# Mutating a nanobody against a Dyella polyketide cyclase

The target is a polyketide cyclase from Dyella, possibly a single domain of the protein. Its site combines several loops with neighboring strands and one face of a helix. The binder is a 113-residue nanobody (VHH).

Target: MLSVSEAAELNVPADVVWKTLGDFGAADRYLDVVERCELRHHGSSVERLLHLRGGGLVHERLVQDCPHDRALRYTIVDSPLPVADYVSTLRVDALDGERCRVSWSATFDPDGAAEEQARDAVAAIYRMGFDGLRRLHAT

Starting nanobody: DVQLQASGGGSVQAGGSLRLSCVASQNIDPFAVMGWYRQVPGSQRERVALIFLGMLFYAGSVEGRFTISRDNAKNSIYLQMNNLKPEDSAVYYCRADLRRTYWGQGTQVTVSS

Computed backbone of the complex, before any changes:
Amino acid sequence: MLSVSEAAELNVPADVVWKTLGDFGAADRYLDVVERCELRHHGSSVERLLHLRGGGLVHERLVQDCPHDRALRYTIVDSPLPVADYVSTLRVDALDGERCRVSWSATFDPDGAAEEQARDAVAAIYRMGFDGLRRLHAT
Amino acid sequence: DVQLQASGGGSVQAGGSLRLSCVASQNIDPFAVMGWYRQVPGSQRERVALIFLGMLFYAGSVEGRFTISRDNAKNSIYLQMNNLKPEDSAVYYCRADLRRTYWGQGTQVTVSS
Repeated sequence: MLSVSEAAELNVPADVVWKTLGDFGAADRYLDVVERCELRHHGSSVERLLHLRGGGLVHERLVQDCPHDRALRYTIVDSPLPVADYVSTLRVDALDGERCRVSWSATFDPDGAAEEQARDAVAAIYRMGFDGLRRLHAT
Repeated sequence: DVQLQASGGGSVQAGGSLRLSCVASQNIDPFAVMGWYRQVPGSQRERVALIFLGMLFYAGSVEGRFTISRDNAKNSIYLQMNNLKPEDSAVYYCRADLRRTYWGQGTQVTVSS
């Protein structure tokens, strides 16, 4: 079992960032490689389809939503990403009234890639998300 | 719809090289998810190389010997296979995840000892 943990500080209040990051259907707003994010309900499950630029698809399921703590957890149902048994947590903590810390972490196994390749892929996606959040919330 | 045409297979002695090509019938976005898979009779297809979000990945059994690449001007991806081994013998398929998942027709690679 591998793990990745990334964090970034943003000059944006935590509640402002959480309005975007806590919206499971809004991943296309901060992940530049996602052309369109589509929410789906499958029974009692909340899922999303991430339509990638170039046409690929990532299918994810929300497994825990804790808005009071500004945290959520999700899994991959199906994806071309070279990982298996992927579980991720997003969390936003206030640093003060104008700044926050975003934490994005996961546990997973490699799937069709070396361990370092799988870790690097996940970390790169998380850093892309932090960059997108900064751009989205720039003044 | 999109068609993928895979070619470049053949017979080669161990230690040899082959280059597989896969030509798409329309332009390939630089962020398209693409890969090479192989299958021996009686087994599941296994992924040997992947382009995902511009990153390149290889199965451990081929790392250091195979190289996936793309030529956007020719709507093509390639698999350069060096230092081939008998266990690399398989039917090789290209795959692209565009608006849907597309598979190329297989191309046979046979490596003799």

Numbering is sequential along each chain, with no antibody scheme applied. All structures here are predicted, and each outcome comes from comparing computed interface scores rather than from measurement.

The site includes target residues V33 and E35, the turn from L52 to G56, the loops around P80 and A113, and the helix from Q117 to I125. Each variant is built on, and compared with, the best design so far, called the working design.

## A32Y

A32Y, in CDR1, is predicted to impair binding. The original alanine rests against target G54, whereas the tyrosine variant cannot be placed with confidence. Glycine has no side chain, so its partners approach the backbone closely, probably leaving little room for a ring.

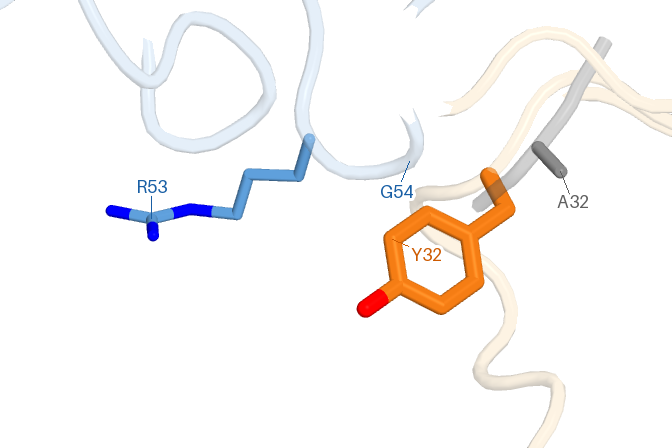
A32Y near target R53 and G54, with the old side chain in gray, the new one in orange and target residues in blue. Dashes in these pictures mark polar contacts in a single prediction; only those that persist from model to model count as bonds in the text.

## L56T

L56T, in CDR2, is inferior by the score. The leucine only grazes target Q117, yet with threonine the binding geometry becomes uncertain. So slight a contact does not explain the result; the leucine may help shape its own loop.

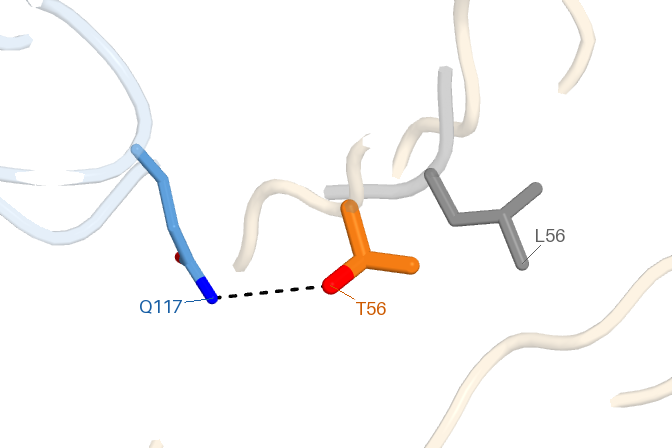
L56T beside target Q117.

## A32Q/V33Y

The CDR1 pair A32Q/V33Y is predicted to bind worse. Binder A32 and V33 sit against target G54 and P80, respectively, and enlarging both leaves no reliable model of the complex. Crowding is plausible, though neither mutation can be singled out.

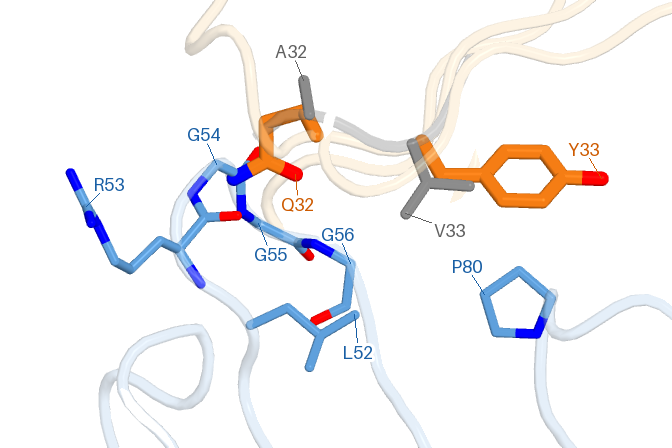
A32Q/V33Y laid onto the earlier design's pose, near target L52 to G56 and P80.

## L98G

Predicted binding is weaker with L98G in CDR3. The leucine brushes target G54, G55 and G56, and the glycine variant has no dependable placement. Glycine removes the side chain and frees the backbone, which may loosen the loop.

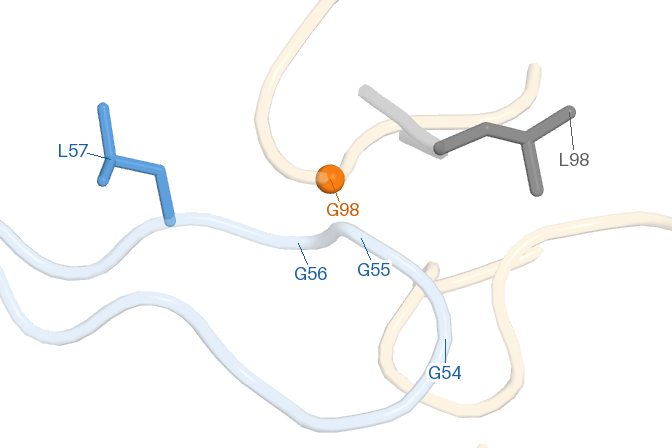
L98G laid onto the earlier design's pose, beside target G54 to L57.

## D29S/D97E

D29S/D97E, spanning CDR1 and CDR3, is inferior by the score. Binder D29 lies against target G54, and D97 forms a backbone-to-backbone hydrogen bond with target G56. After the mutations, the model is unsure how the nanobody docks. Glutamate keeps the backbone groups that made the bond, so any effect on it would be indirect. The starting sequence remains the working design.

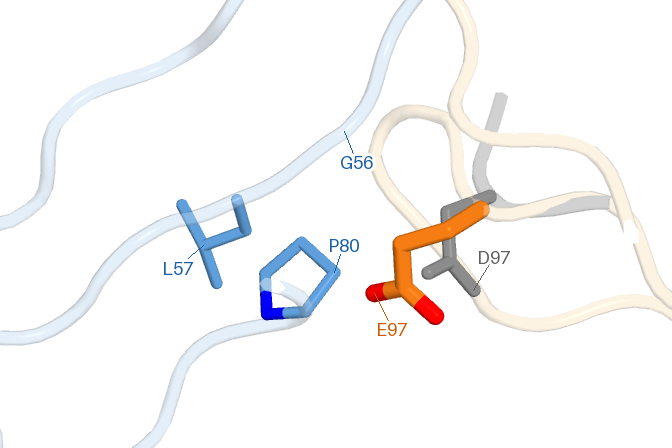
D97E laid onto the earlier design's pose, near target G56, L57 and P80.

## F31Y

F31Y, in CDR1, is predicted to improve binding greatly. The phenylalanine leans on target R53; tyrosine keeps that contact and also reaches target V33. In CDR3, binder R99 gains a backbone-to-backbone hydrogen bond with target G55.

Tyrosine retains a flat ring to lay against arginine while adding a polar tip. The gain in another loop suggests that the whole nanobody settles better around the turn. F31Y joins the working design.

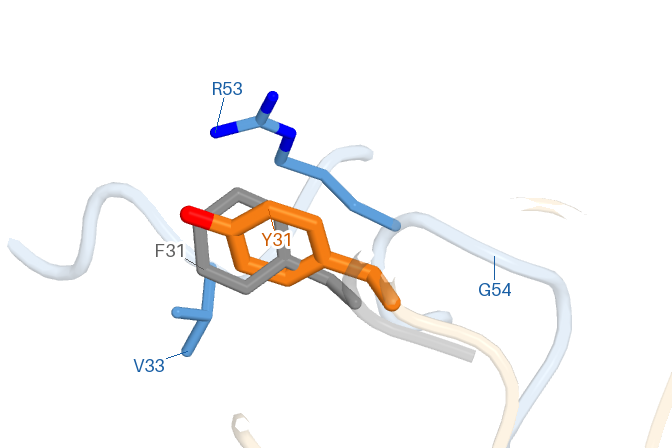
F31Y with target V33, R53 and G54.

## R100G

R100G, in CDR3, is superior by the score and is carried forward. The arginine has no consistent partner on the target, and the glycine only skims target G55. These contacts explain little. Shedding a bulky charged side chain, or gaining flexibility, may help the loop settle.

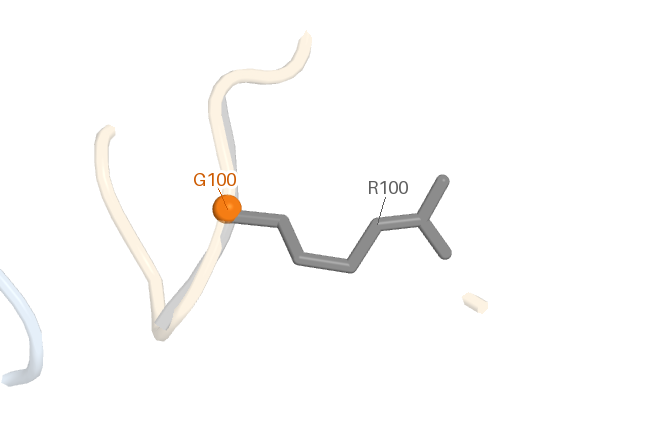
R100G, with no target residue close enough to be drawn.

## F57Y

F57Y, in CDR2, is predicted to bind worse. Both rings contact target P82, A113, Q117 and A121, but the surroundings shift. Binder M55 loses target A121, while framework R47 trades its contact with target P82 for a hydrogen bond to the P80 backbone. A hydroxyl may fit poorly in this largely nonpolar patch, so phenylalanine stays.

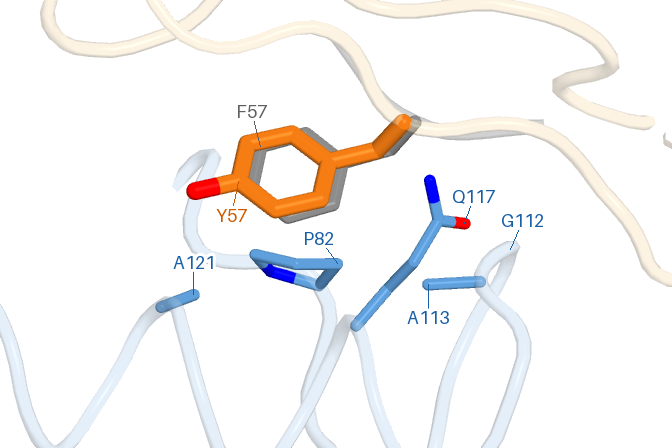
F57Y among target P82, G112, A113, Q117 and A121.

## V33I/L53F

V33I/L53F, in CDR1 and CDR2, is predicted to impair binding. At binder position 33, isoleucine meets target P80 just as valine does. At binder position 53, leucine bridges target V33 and I125, whereas phenylalanine keeps V33 but exchanges I125 for L52 and R53. Binder L50 also loses target P82. The added bulk may pull the interface away from the helix, although the two mutations are not separated.

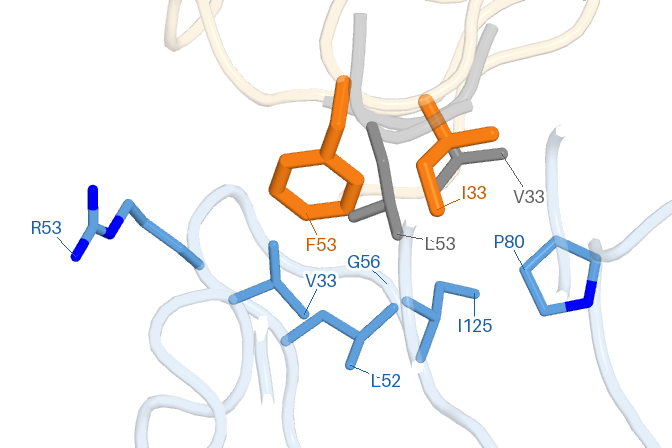
V33I/L53F near target V33, L52, R53, G56, P80 and I125.

## F52Q

F52Q, in CDR2, is far inferior by the score. The phenylalanine nestles against target L52, P80 and L81, and with glutamine no trustworthy complex emerges. A flexible polar amide is a poor substitute for a ring on this hydrophobic surface, which suggests that binder F52 is an anchor.

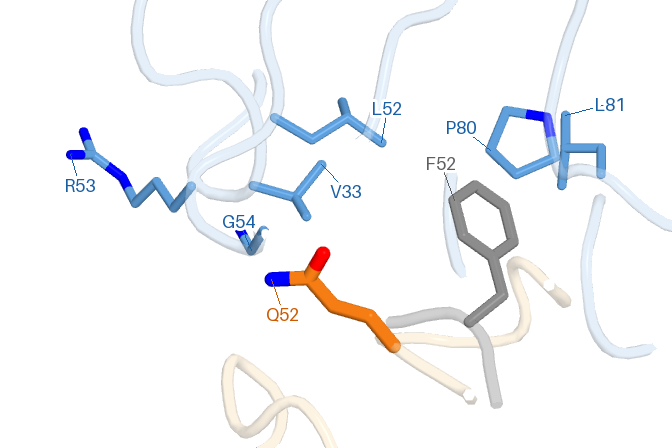
F52Q near target V33, L52, R53, G54, P80 and L81.

## L98Q

L98Q weakens predicted binding. Leucine and glutamine both make only glancing contact with target G54 and G55, so the contacts offer no explanation. Since glycine also fares worse here, leucine's hydrophobic bulk may support CDR3 itself.

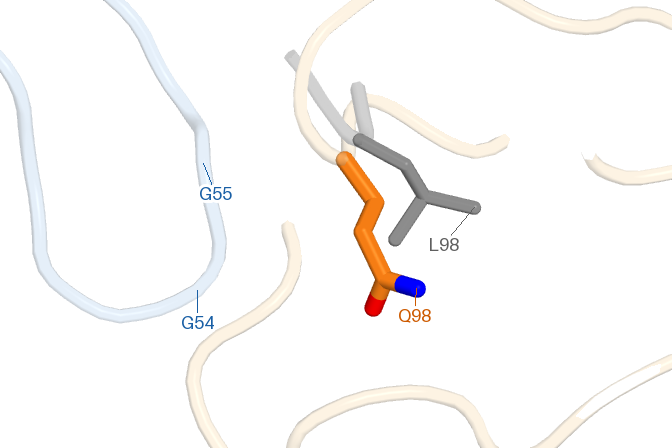
L98Q beside target G54 and G55.

## Y31V

Y31V is inferior by the score. In this comparison, both tyrosine and valine contact target R53, but a short branched side chain probably covers less of it. Ring size alone cannot account for the preference, because phenylalanine also trails tyrosine. The working design still carries only F31Y/R100G.

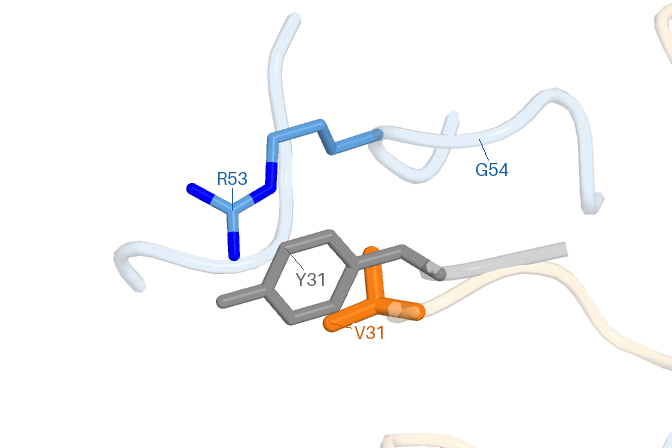
Y31V beside target R53 and G54.

## A32S/V33T

A32S/V33T is predicted to improve binding. Binder A32 now makes only faint contact with target G54, whereas serine sits against it and hydrogen-bonds to its backbone. Threonine, shaped much like valine, keeps the contact with target P80. Elsewhere, binder R99 gains packing against target G55, and R47 loses its contact with target P82.

Small polar side chains seem to suit this exposed backbone where the larger ones tried earlier do not. The serine's bond is a plausible contributor, but the credit belongs to the pair, and both mutations enter the working design.

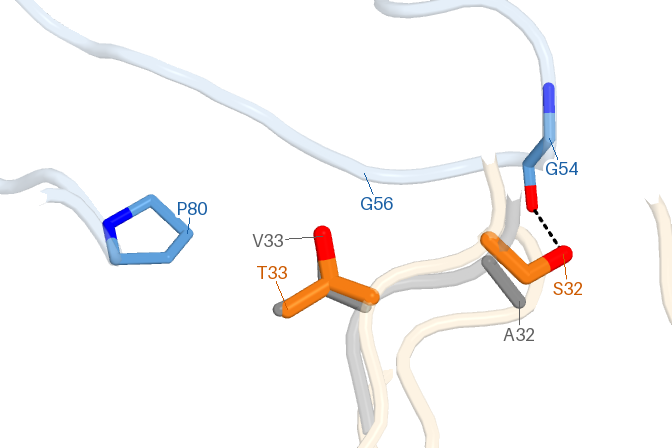
A32S/V33T with target G54, G56 and P80.

## R99F/T101V

R99F/T101V, in CDR3, leaves predicted binding about the same and is not adopted. Binder R99 forms a salt bridge with target E35 and meets G55 through both packing and a backbone hydrogen bond. Phenylalanine gives up the salt bridge, keeps both G55 interactions and adds contact with G54. Neither residue at binder position 101 engages the target consistently.

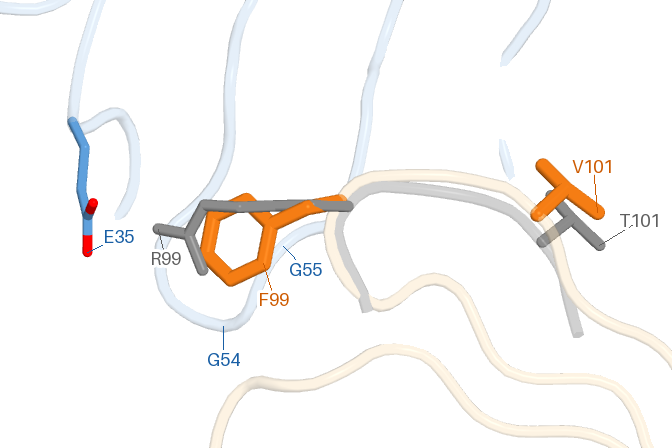
R99F/T101V near target E35, G54 and G55.

## T101V

T101V alone is roughly level by the score. Neither threonine nor valine has a lasting target contact, so replacing a hydroxyl with a methyl group seems to matter little here. Threonine stays.

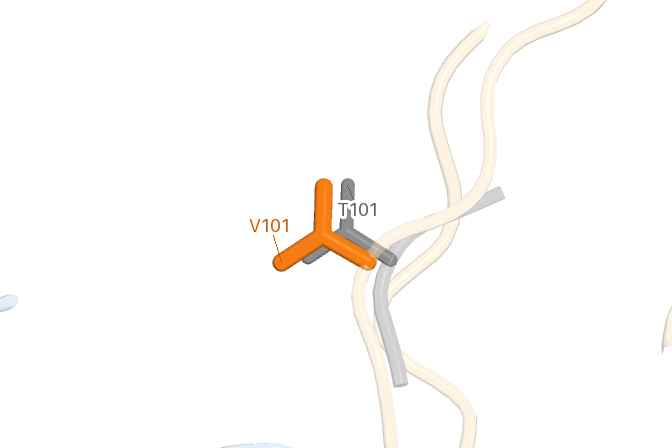
T101V, with no target residue close enough to be drawn.

## D97L/R99L

D97L/R99L is predicted to bind far worse. In the working design, binder D97 lightly touches target G54 to G56 and P80; leucine presses more firmly on G56 and P80. At position 99, however, leucine retains none of arginine's interactions with target E35 and G55. Binder S32 and T33 also lose their packing against target G54 and P80.

One reading is that L97 intrudes on space CDR1 needs while CDR3 slips off the turn. Neither mutation is tested alone, so the cause remains open.

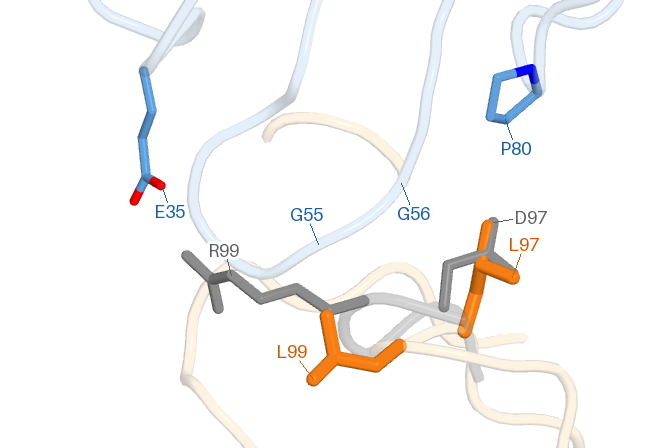
D97L/R99L near target E35, G55, G56 and P80.

## R99F

R99F alone makes little difference by the score, and arginine is retained. Again the salt bridge to target E35 disappears, the G55 packing and backbone bond survive, and the ring gains G54. Either the new packing offsets the lost charge pair, or that pair contributes little.

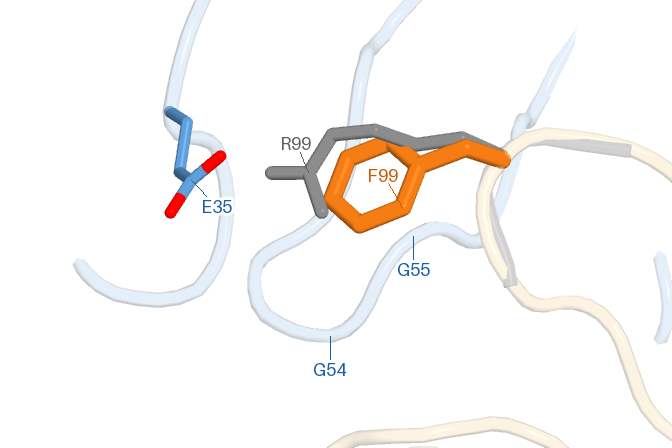
R99F beside target E35, G54 and G55.

## What this target wants from a binder

The best design carries F31Y/A32S/V33T/R100G. It is far superior to the start by the score, and its interface is predicted with confidence.

Final nanobody: DVQLQASGGGSVQAGGSLRLSCVASQNIDPYSTMGWYRQVPGSQRERVALIFLGMLFYAGSVEGRFTISRDNAKNSIYLQMNNLKPEDSAVYYCRADLRGTYWGQGTQVTVSS

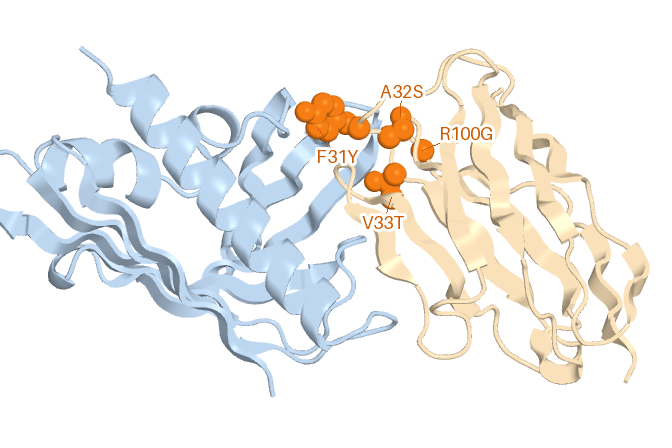
The final complex, with the target in pale blue, the binder in pale orange and side chains that differ from the start as orange spheres.

The predictions favor a hydrophobic CDR2. Binder F52 covers target L52, P80 and L81, while F57 lies between target P82, A113 and the helix. Binder L53 bridges target V33 and I125, and M55 meets target A121. Framework R47 adds a hydrogen bond to the target D111 backbone, though neither it nor M55 is mutated here.

Around the target's glycine-rich turn, the predictions favor a close fit to the backbone. In CDR1, that means tyrosine at 31 against target R53, with small polar residues at 32 and 33 against target G54 and P80. In CDR3, they favor glycine at 100 and a residue at 99 that preserves the backbone bond to target G55, as both arginine and phenylalanine do.

The modelled outcomes argue against bulk at binder positions 32 and 33, polar substitutions at 52 and 57, and the paired changes tried at 97. They also favor keeping binder L56 and L98, a reminder that a residue with little target contact is not necessarily free to change.